# Interface edits in a minibinder against UPF0102 protein GYB67_16230

The starting design was a 79-residue minibinder that rested two helices against UPF0102 protein GYB67_16230 from Chloroflexota. All structures and binding outcomes described here were predicted by computer, not measured.

Target sequence: MSTQTTGQIGERLARQHLRSQGYQILATNWRCAEGELDIVARQAETIVFVEVRARRAPTTESALVSIDPRKQEQLAKLAYLYLDAHDLDSAAWRIDVIAVAIPRAGAAIVEQVVNALDW

Starting design: MELSEEEKERLEKAERLGKRMAFIAYKKGIKPSGIAEEAKKIIRETEDLEEIVERLLDLAREALGLGEEEVRKLRKIVE

The predicted pose of the binder on its target:
């Protein structure tokens, strides 16, 4: 893969970030009929669903703008589907956002917002 | 101003119960966001965890149609 989209770069950087923080990656781009979850991870006993938002920008500000209610509802539904499919209906879980800013020059900036979305 | 660690743990238990109820709604074909919104309202507006639990279980009976055996299982989430 010699060329990557902004989204692909963002997801790679998000996975690297999560691993560096001690998370275990359980799935990437988990797909079902209702849509796709970017990253499913585990922190200790908690299942963490991560929505990755990447932008070509100097800061993460634009990537951290609130997600509209329809997308938030979709993410919660996808979380339920994942938990059901893996017999994890008793697990603690949450939804995080990882924002990735890719400036014209310099290193990308990665920010994780824990428990960023409602259930 | 700030919640104690014990208060945070109690609220996390209440939220876990609400999340499980929304999951049950999903499995029954009931819109989970409606259950979630009602559960969050109860959690925000009520100070006492035991009262939160009772109100959430009432919601489970009324909105999800759960019988007493199912309700007993839900109660164990916060015990």
């Amino acid at each position: 893969m010699s060329t990557q989209t902004t989204g692909q770069i963002g997801e790679r950087l998000a996975r690297q970030h999560l691993r560096s923080q001690g998370y275990q990656i359980l799935a990437t781009n988990w797909r079902c009929a209702e849509g796709e979850l970017d990253i499913v991870a585990r922190q200790a006993e908690t299942i963490v669903f991560v929505e990755v938002r990447a932008r070509r920008a100097p800061t993460t500000e634009s990537a951290l703008v609130s997600i509209d209610p329809r997308k938030q509802e979709q993410l919660a539904k996808l979380a339920y589907l994942y938990l059901d499919a893996h017999d994890l209906d008793s697990a603690a879980w949450r939804i995080d956002v990882i924002a990735v800013a890719i400036p014209r020059a310099g290193a990308a900036i990665v920010e994780q917002v824990v428990n960023a979305l409602d259930w | 101003m700030e919640l104690s660690e014990e208060e945070k743990e109690r609220l996390e238990k209440a939220e876990r119960l609400g999340k499980r109820m929304a999951f049950i709604a999903y499995k029954k074909g009931i819109k989970p966001s409606g259950i979630a919104e009602e559960a969050k309202k109860i959690i925000r507006e009520t100070e006492d965890l035991e009262e939160i639990v009772e109100r959430l279980l009432d919601l489970a009976r009324e909105a999800l149609g759960l019988g007493e055996e199912e309700v007993r299982k839900l109660r164990k989430i916060v015990e």

On binder helix 1, K19 and R20 hydrogen-bonded to the target backbone, F23 and Y26 lay against target Y80, and K27 formed a salt bridge with target D84. On binder helix 2, P32 touched target Y80, while A36 and K40 met target W119.

## 1. Y26->L and K40->F

Binder Y26 lay against target Y80 and L81, while K40 touched target D118 and W119, forming a salt bridge with the former and a hydrogen bond to the latter's backbone. With both edits, the binder's predicted hold loosened sharply. No reliable pose emerged, and the loss could not be assigned to either edit.

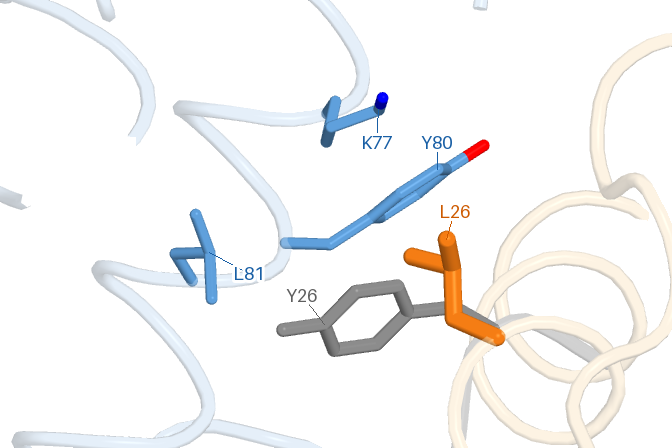
Y26->L laid onto the earlier pose near target K77, Y80 and L81, with the old side chain gray, the new one orange and target residues blue. Each close-up shows one of several predicted models, with close polar atoms joined by dashes; a bond that most other predictions lack is treated as absent in the text.

## 2. K40->D

This mutant replaced only the binder lysine beside target D118 and W119. The predicted effect on binding was a large reduction from the start. The binder had no dependable placement, plausibly because a short acidic side chain would repel D118 and cover little of W119.

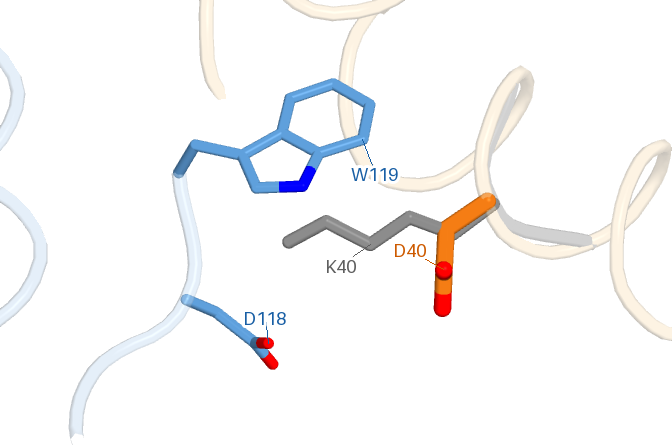
K40->D laid onto the earlier pose near target D118 and W119.

## 3. K40->E

Glutamate, one methylene longer than aspartate, replaced the same lysine next to target D118 and W119. The computed result was a large loss of binding, again without a trustworthy pose. The similar outcomes suggested that negative charge suited this site poorly at either length.

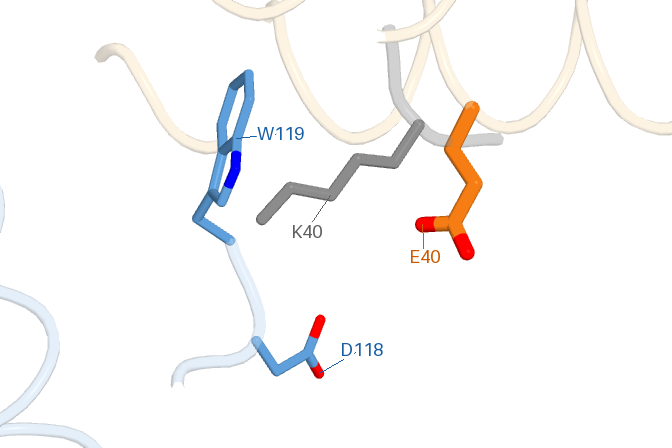
K40->E beside target D118 and W119.

## 4. R16->H and Y26->F

Binder R16 only grazed target A92, and Y26 contacted target Y80 and L81. In this mutant, the modelled interaction was favoured, and both edits were carried forward.

H16 hydrogen-bonded to the backbone of target S90 and fitted against A91 and A92, while binder R20 gave up its own bond to S90. F26 kept the tyrosine's contacts without a hydroxyl. The compact histidine may have suited the target loop better, although neither edit was tested alone.

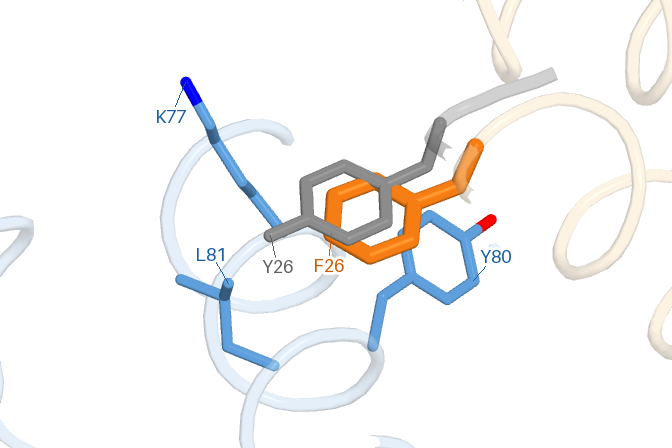
Y26->F beside target K77, Y80 and L81.

## 5. F26->I

The binder's F26 ring rested on target Y80 and L81. With isoleucine, the predicted hold became much looser than in the best design so far, and no reliable pose remained. A flat aromatic ring probably covered this helical surface in a way that a shorter, branched side chain could not.

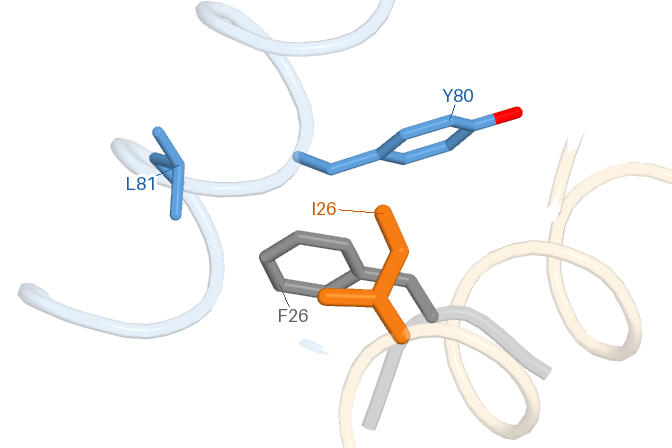
F26->I beside target Y80 and L81.

## 6. E15->G and K40->R

Binder E15 brushed target N115 and W119, while K40 paired with target D118 and leaned on W119. Judged against the best design so far, the effect was a reduction in predicted binding.

G15 only skimmed W119, and R40 touched D118 and W119 without the salt bridge. Arginine's different geometry or glycine's tendency to destabilize helices could have been responsible.

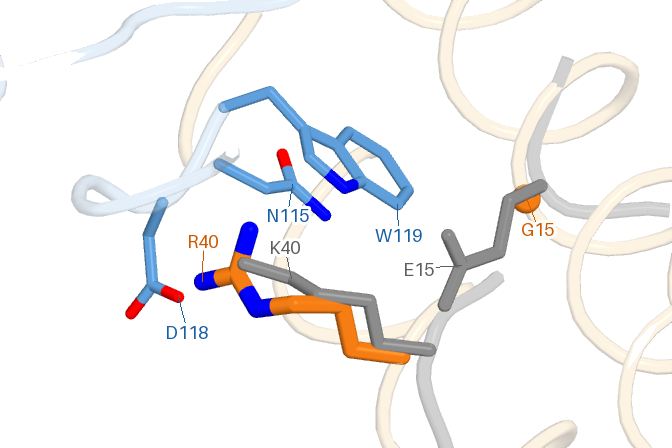
K40->R and E15->G beside target N115, D118 and W119.

## 7. R20->E

Binder R20 contacted target D89 and hydrogen-bonded to its backbone. Reversing the charge improved computed binding, and the edit was kept.

E20 touched target S90 and bonded to its backbone, while binder H16 gained hydrogen bonds to the backbone of target A91 and A92. This closer fit to the loop apparently outweighed placing E20 near the like-charged D89 and losing the salt bridge from binder K27 to target D84.

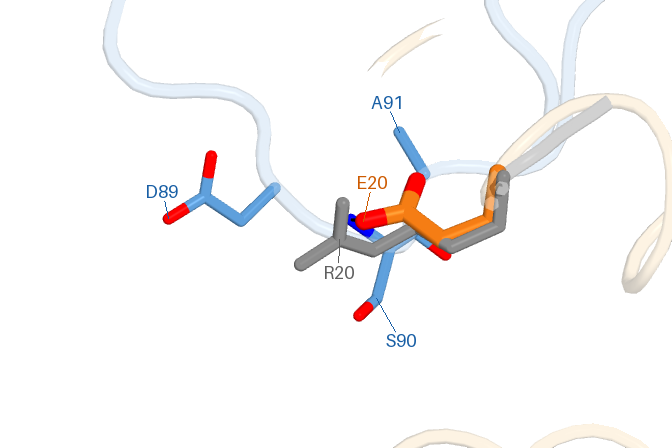
R20->E beside target D89, S90 and A91.

## 8. K19->F

Binder K19 lay against target W93 and W119 and hydrogen-bonded to the W93 backbone. With phenylalanine, the predicted interaction was strongly disfavoured, and the binder could not be placed reliably. The ring could not donate that bond and may also have been too wide for the site.

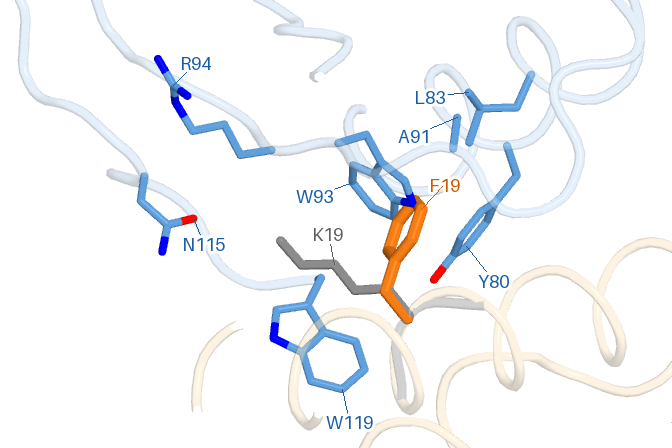
K19->F laid onto the earlier pose among target residues including Y80, W93 and W119.

## 9. E15->K

Binder E15 made only glancing contact with target N115 and W119. With lysine, the modelled hold loosened greatly.

K15 scarcely reached W119. Binder A39 gained contact with that tryptophan, but binder K40 lost its salt bridge to target D118. That loss may have contributed, though the contacts did not clearly explain so large a decline.

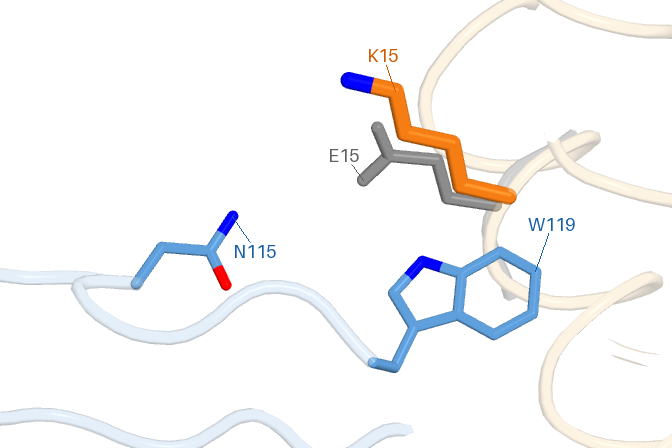
E15->K beside target N115 and W119.

## 10. E9->R, E15->K and M21->L

Binder E9 and M21 had no steady target contacts, and E15 lightly touched target N115 and W119. The predicted effect was an improvement over the best design so far, and all three edits were carried forward.

K15 now lay against W119 and hydrogen-bonded to its backbone. Binder A39 and I43 also met W119, and K40 bonded to the backbone of target L117. R9 and L21 stayed off the interface. Since E15->K alone had fared poorly, one or both of them made the difference, perhaps by adjusting how the binder's helices sat together.

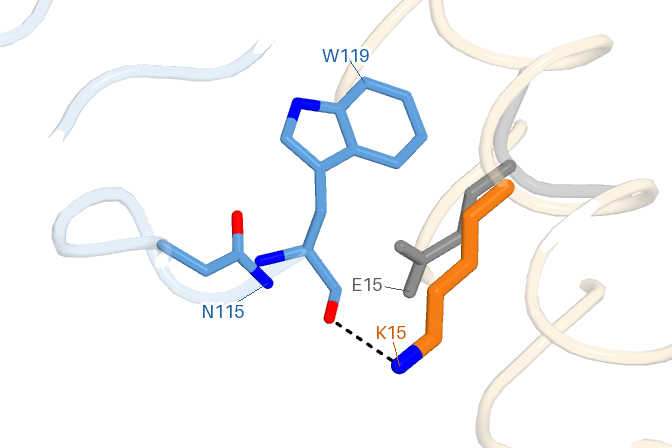
E15->K with target N115 and W119.

## 11. K19->V

Binder K19 still bonded to the backbone of target W93 and touched both W93 and W119. Taking on valine caused a large loss of predicted binding and left no dependable pose. Since both a small and a large hydrophobic residue had fared poorly, the site probably needed lysine's reach and polar tip.

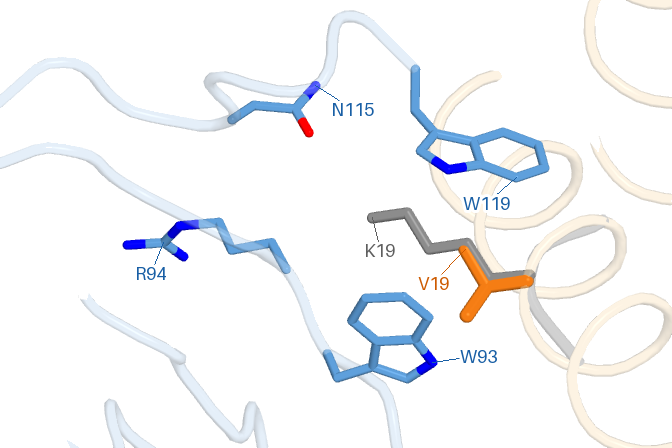
K19->V laid onto the earlier pose near target W93, R94, N115 and W119.

## 12. K15->R, K19->R and F23->R

Binder K15 and K19 bonded to the backbone of target W119 and W93, respectively, and F23 covered target Y80, L83 and D84. In this mutant, the computed interaction was heavily disfavoured.

R15 and R19 preserved the lysines' contacts. R23 left D84, formed a salt bridge with target D89 and bonded to the L88 and D89 backbone. However, binder H16 lost target A91, and E20 lost its bond to target S90. The new polar contacts may have disturbed the fit along the loop, but no single edit could be blamed.

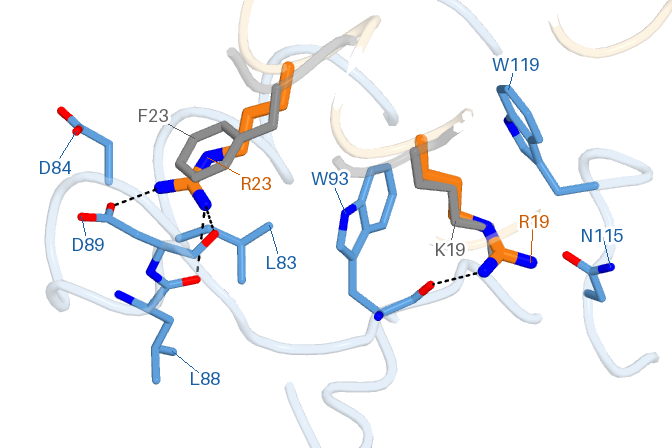
F23->R and K19->R among target residues including L83, D89, W93 and W119.

## 13. A36->I

The methyl group of binder A36 sat against target W119. With isoleucine, the predicted hold weakened severely, and no credible pose was found. The larger side chain probably left too little room for the tryptophan.

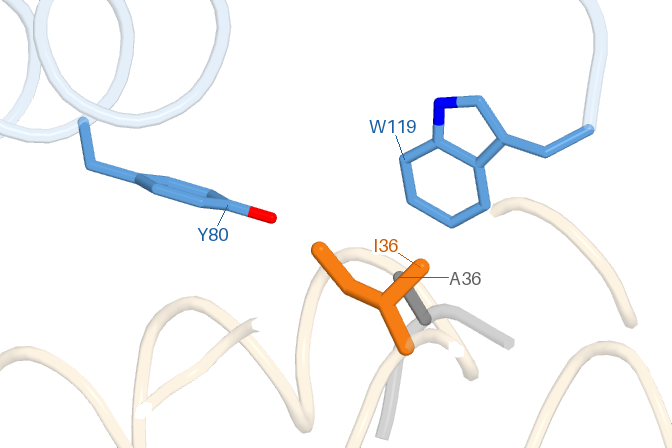
A36->I beside target Y80 and W119.

## 14. K31->D

Binder K31 lay in a loop, without steady target contact. The effect of aspartate was an improvement in predicted binding over the best design so far, and the edit was kept.

D31 also stayed clear of the target, so contacts did not explain the gain. Aspartate often caps the start of a helix and may have stabilized binder helix 2.

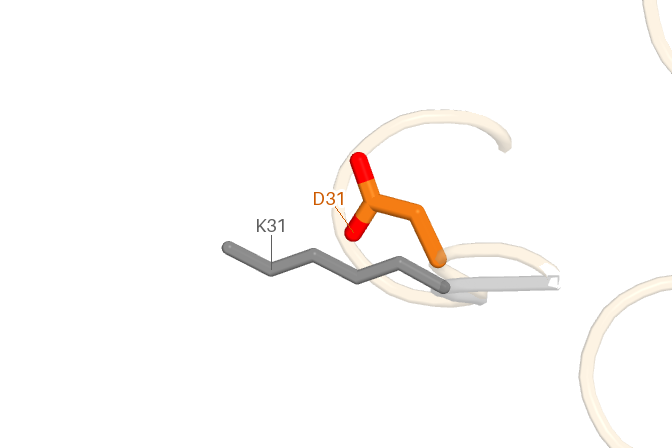
K31->D, with no target residue near enough to be drawn.

## 15. F23->M, S33->E and A36->V

Binder F23 contacted target Y80, L83 and D84, S33 grazed target E73, and A36 met target W119. Together, the edits produced a large loss of modelled binding.

M23 kept the ring's partners and added target D89, V36 still touched W119, and E33 pressed against the like-charged E73. Binder H16 and E20 lost bonds to the backbone of target A91 and S90. Repulsion, crowding and loss of the aromatic ring were all possible causes.

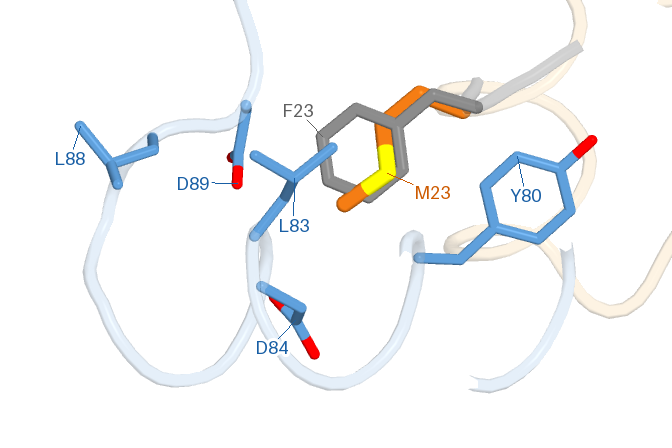
F23->M beside target Y80, L83, D84, L88 and D89.

## 16. E20->M, F23->K and K40->R

Binder E20 bonded to the backbone of target S90, F23 covered target Y80, L83 and D84, and K40 engaged target L117 and W119. In this mutant, the predicted interaction was strongly disfavoured.

K23 formed a salt bridge with target D89, but M20 merely brushed that residue, R40 lost the L117 backbone bond, and binder H16 withdrew from target A91 and A92. The added charge pair apparently did not offset these losses, though the edits' effects could not be separated.

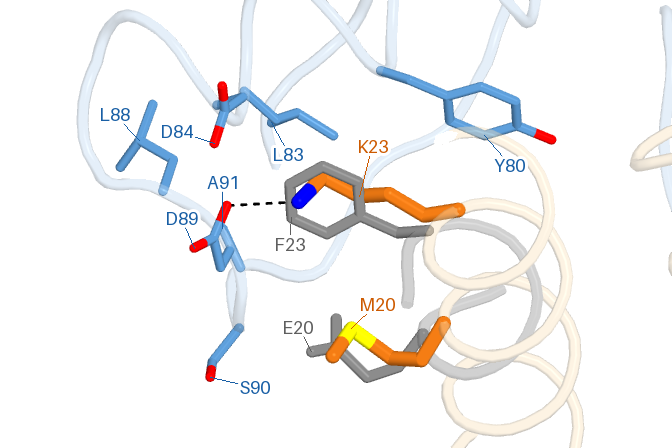
F23->K and E20->M among target residues including Y80, L83, D89 and S90.

## What the predictions favoured

The best design overall came from mutant 14 and carried E9->R, E15->K, R16->H, R20->E, M21->L, Y26->F and K31->D. It was predicted to bind far better than the start.

Final design: MELSEEEKRRLEKAKHLGKELAFIAFKKGIDPSGIAEEAKKIIRETEDLEEIVERLLDLAREALGLGEEEVRKLRKIVE

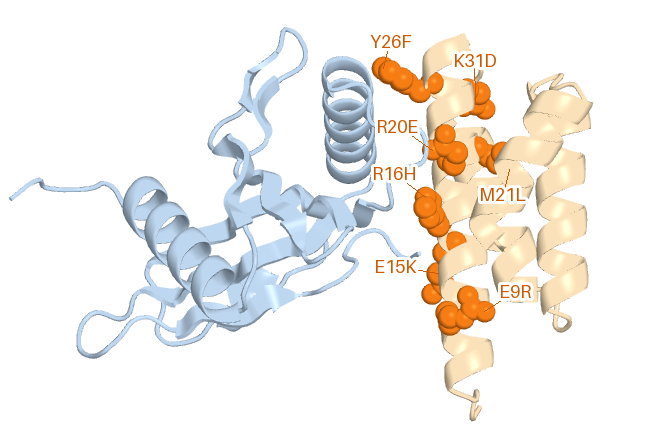
The final complex, with the target pale blue, the binder pale orange and side chains that differ from the start as orange spheres.

The predictions favoured a binder that engaged three target patches. Against the helix bearing target Y80, they favoured aromatic rings at binder positions 23 and 26, with the cleaner evidence at 26. Along the target loop from S90 to A92, they favoured side chains that hydrogen-bonded to the backbone, here binder H16 and E20. Around target W93 and W119, they favoured lysines at binder positions 19 and 40, a small alanine at 36, and nonpolar contact from A39 and I43. Binder K15 was favoured only alongside R9 and L21, while D31 helped from outside the interface.

The predictions argued against acidic residues at binder position 40, hydrophobic residues at 19, aliphatic residues at 26 and extra bulk at 36. Salt bridges alone were a poor guide: the final design lacked the original one to target D118, and mutants that gained new ones while losing backbone bonds to target S90 and A91 were predicted to bind much more weakly.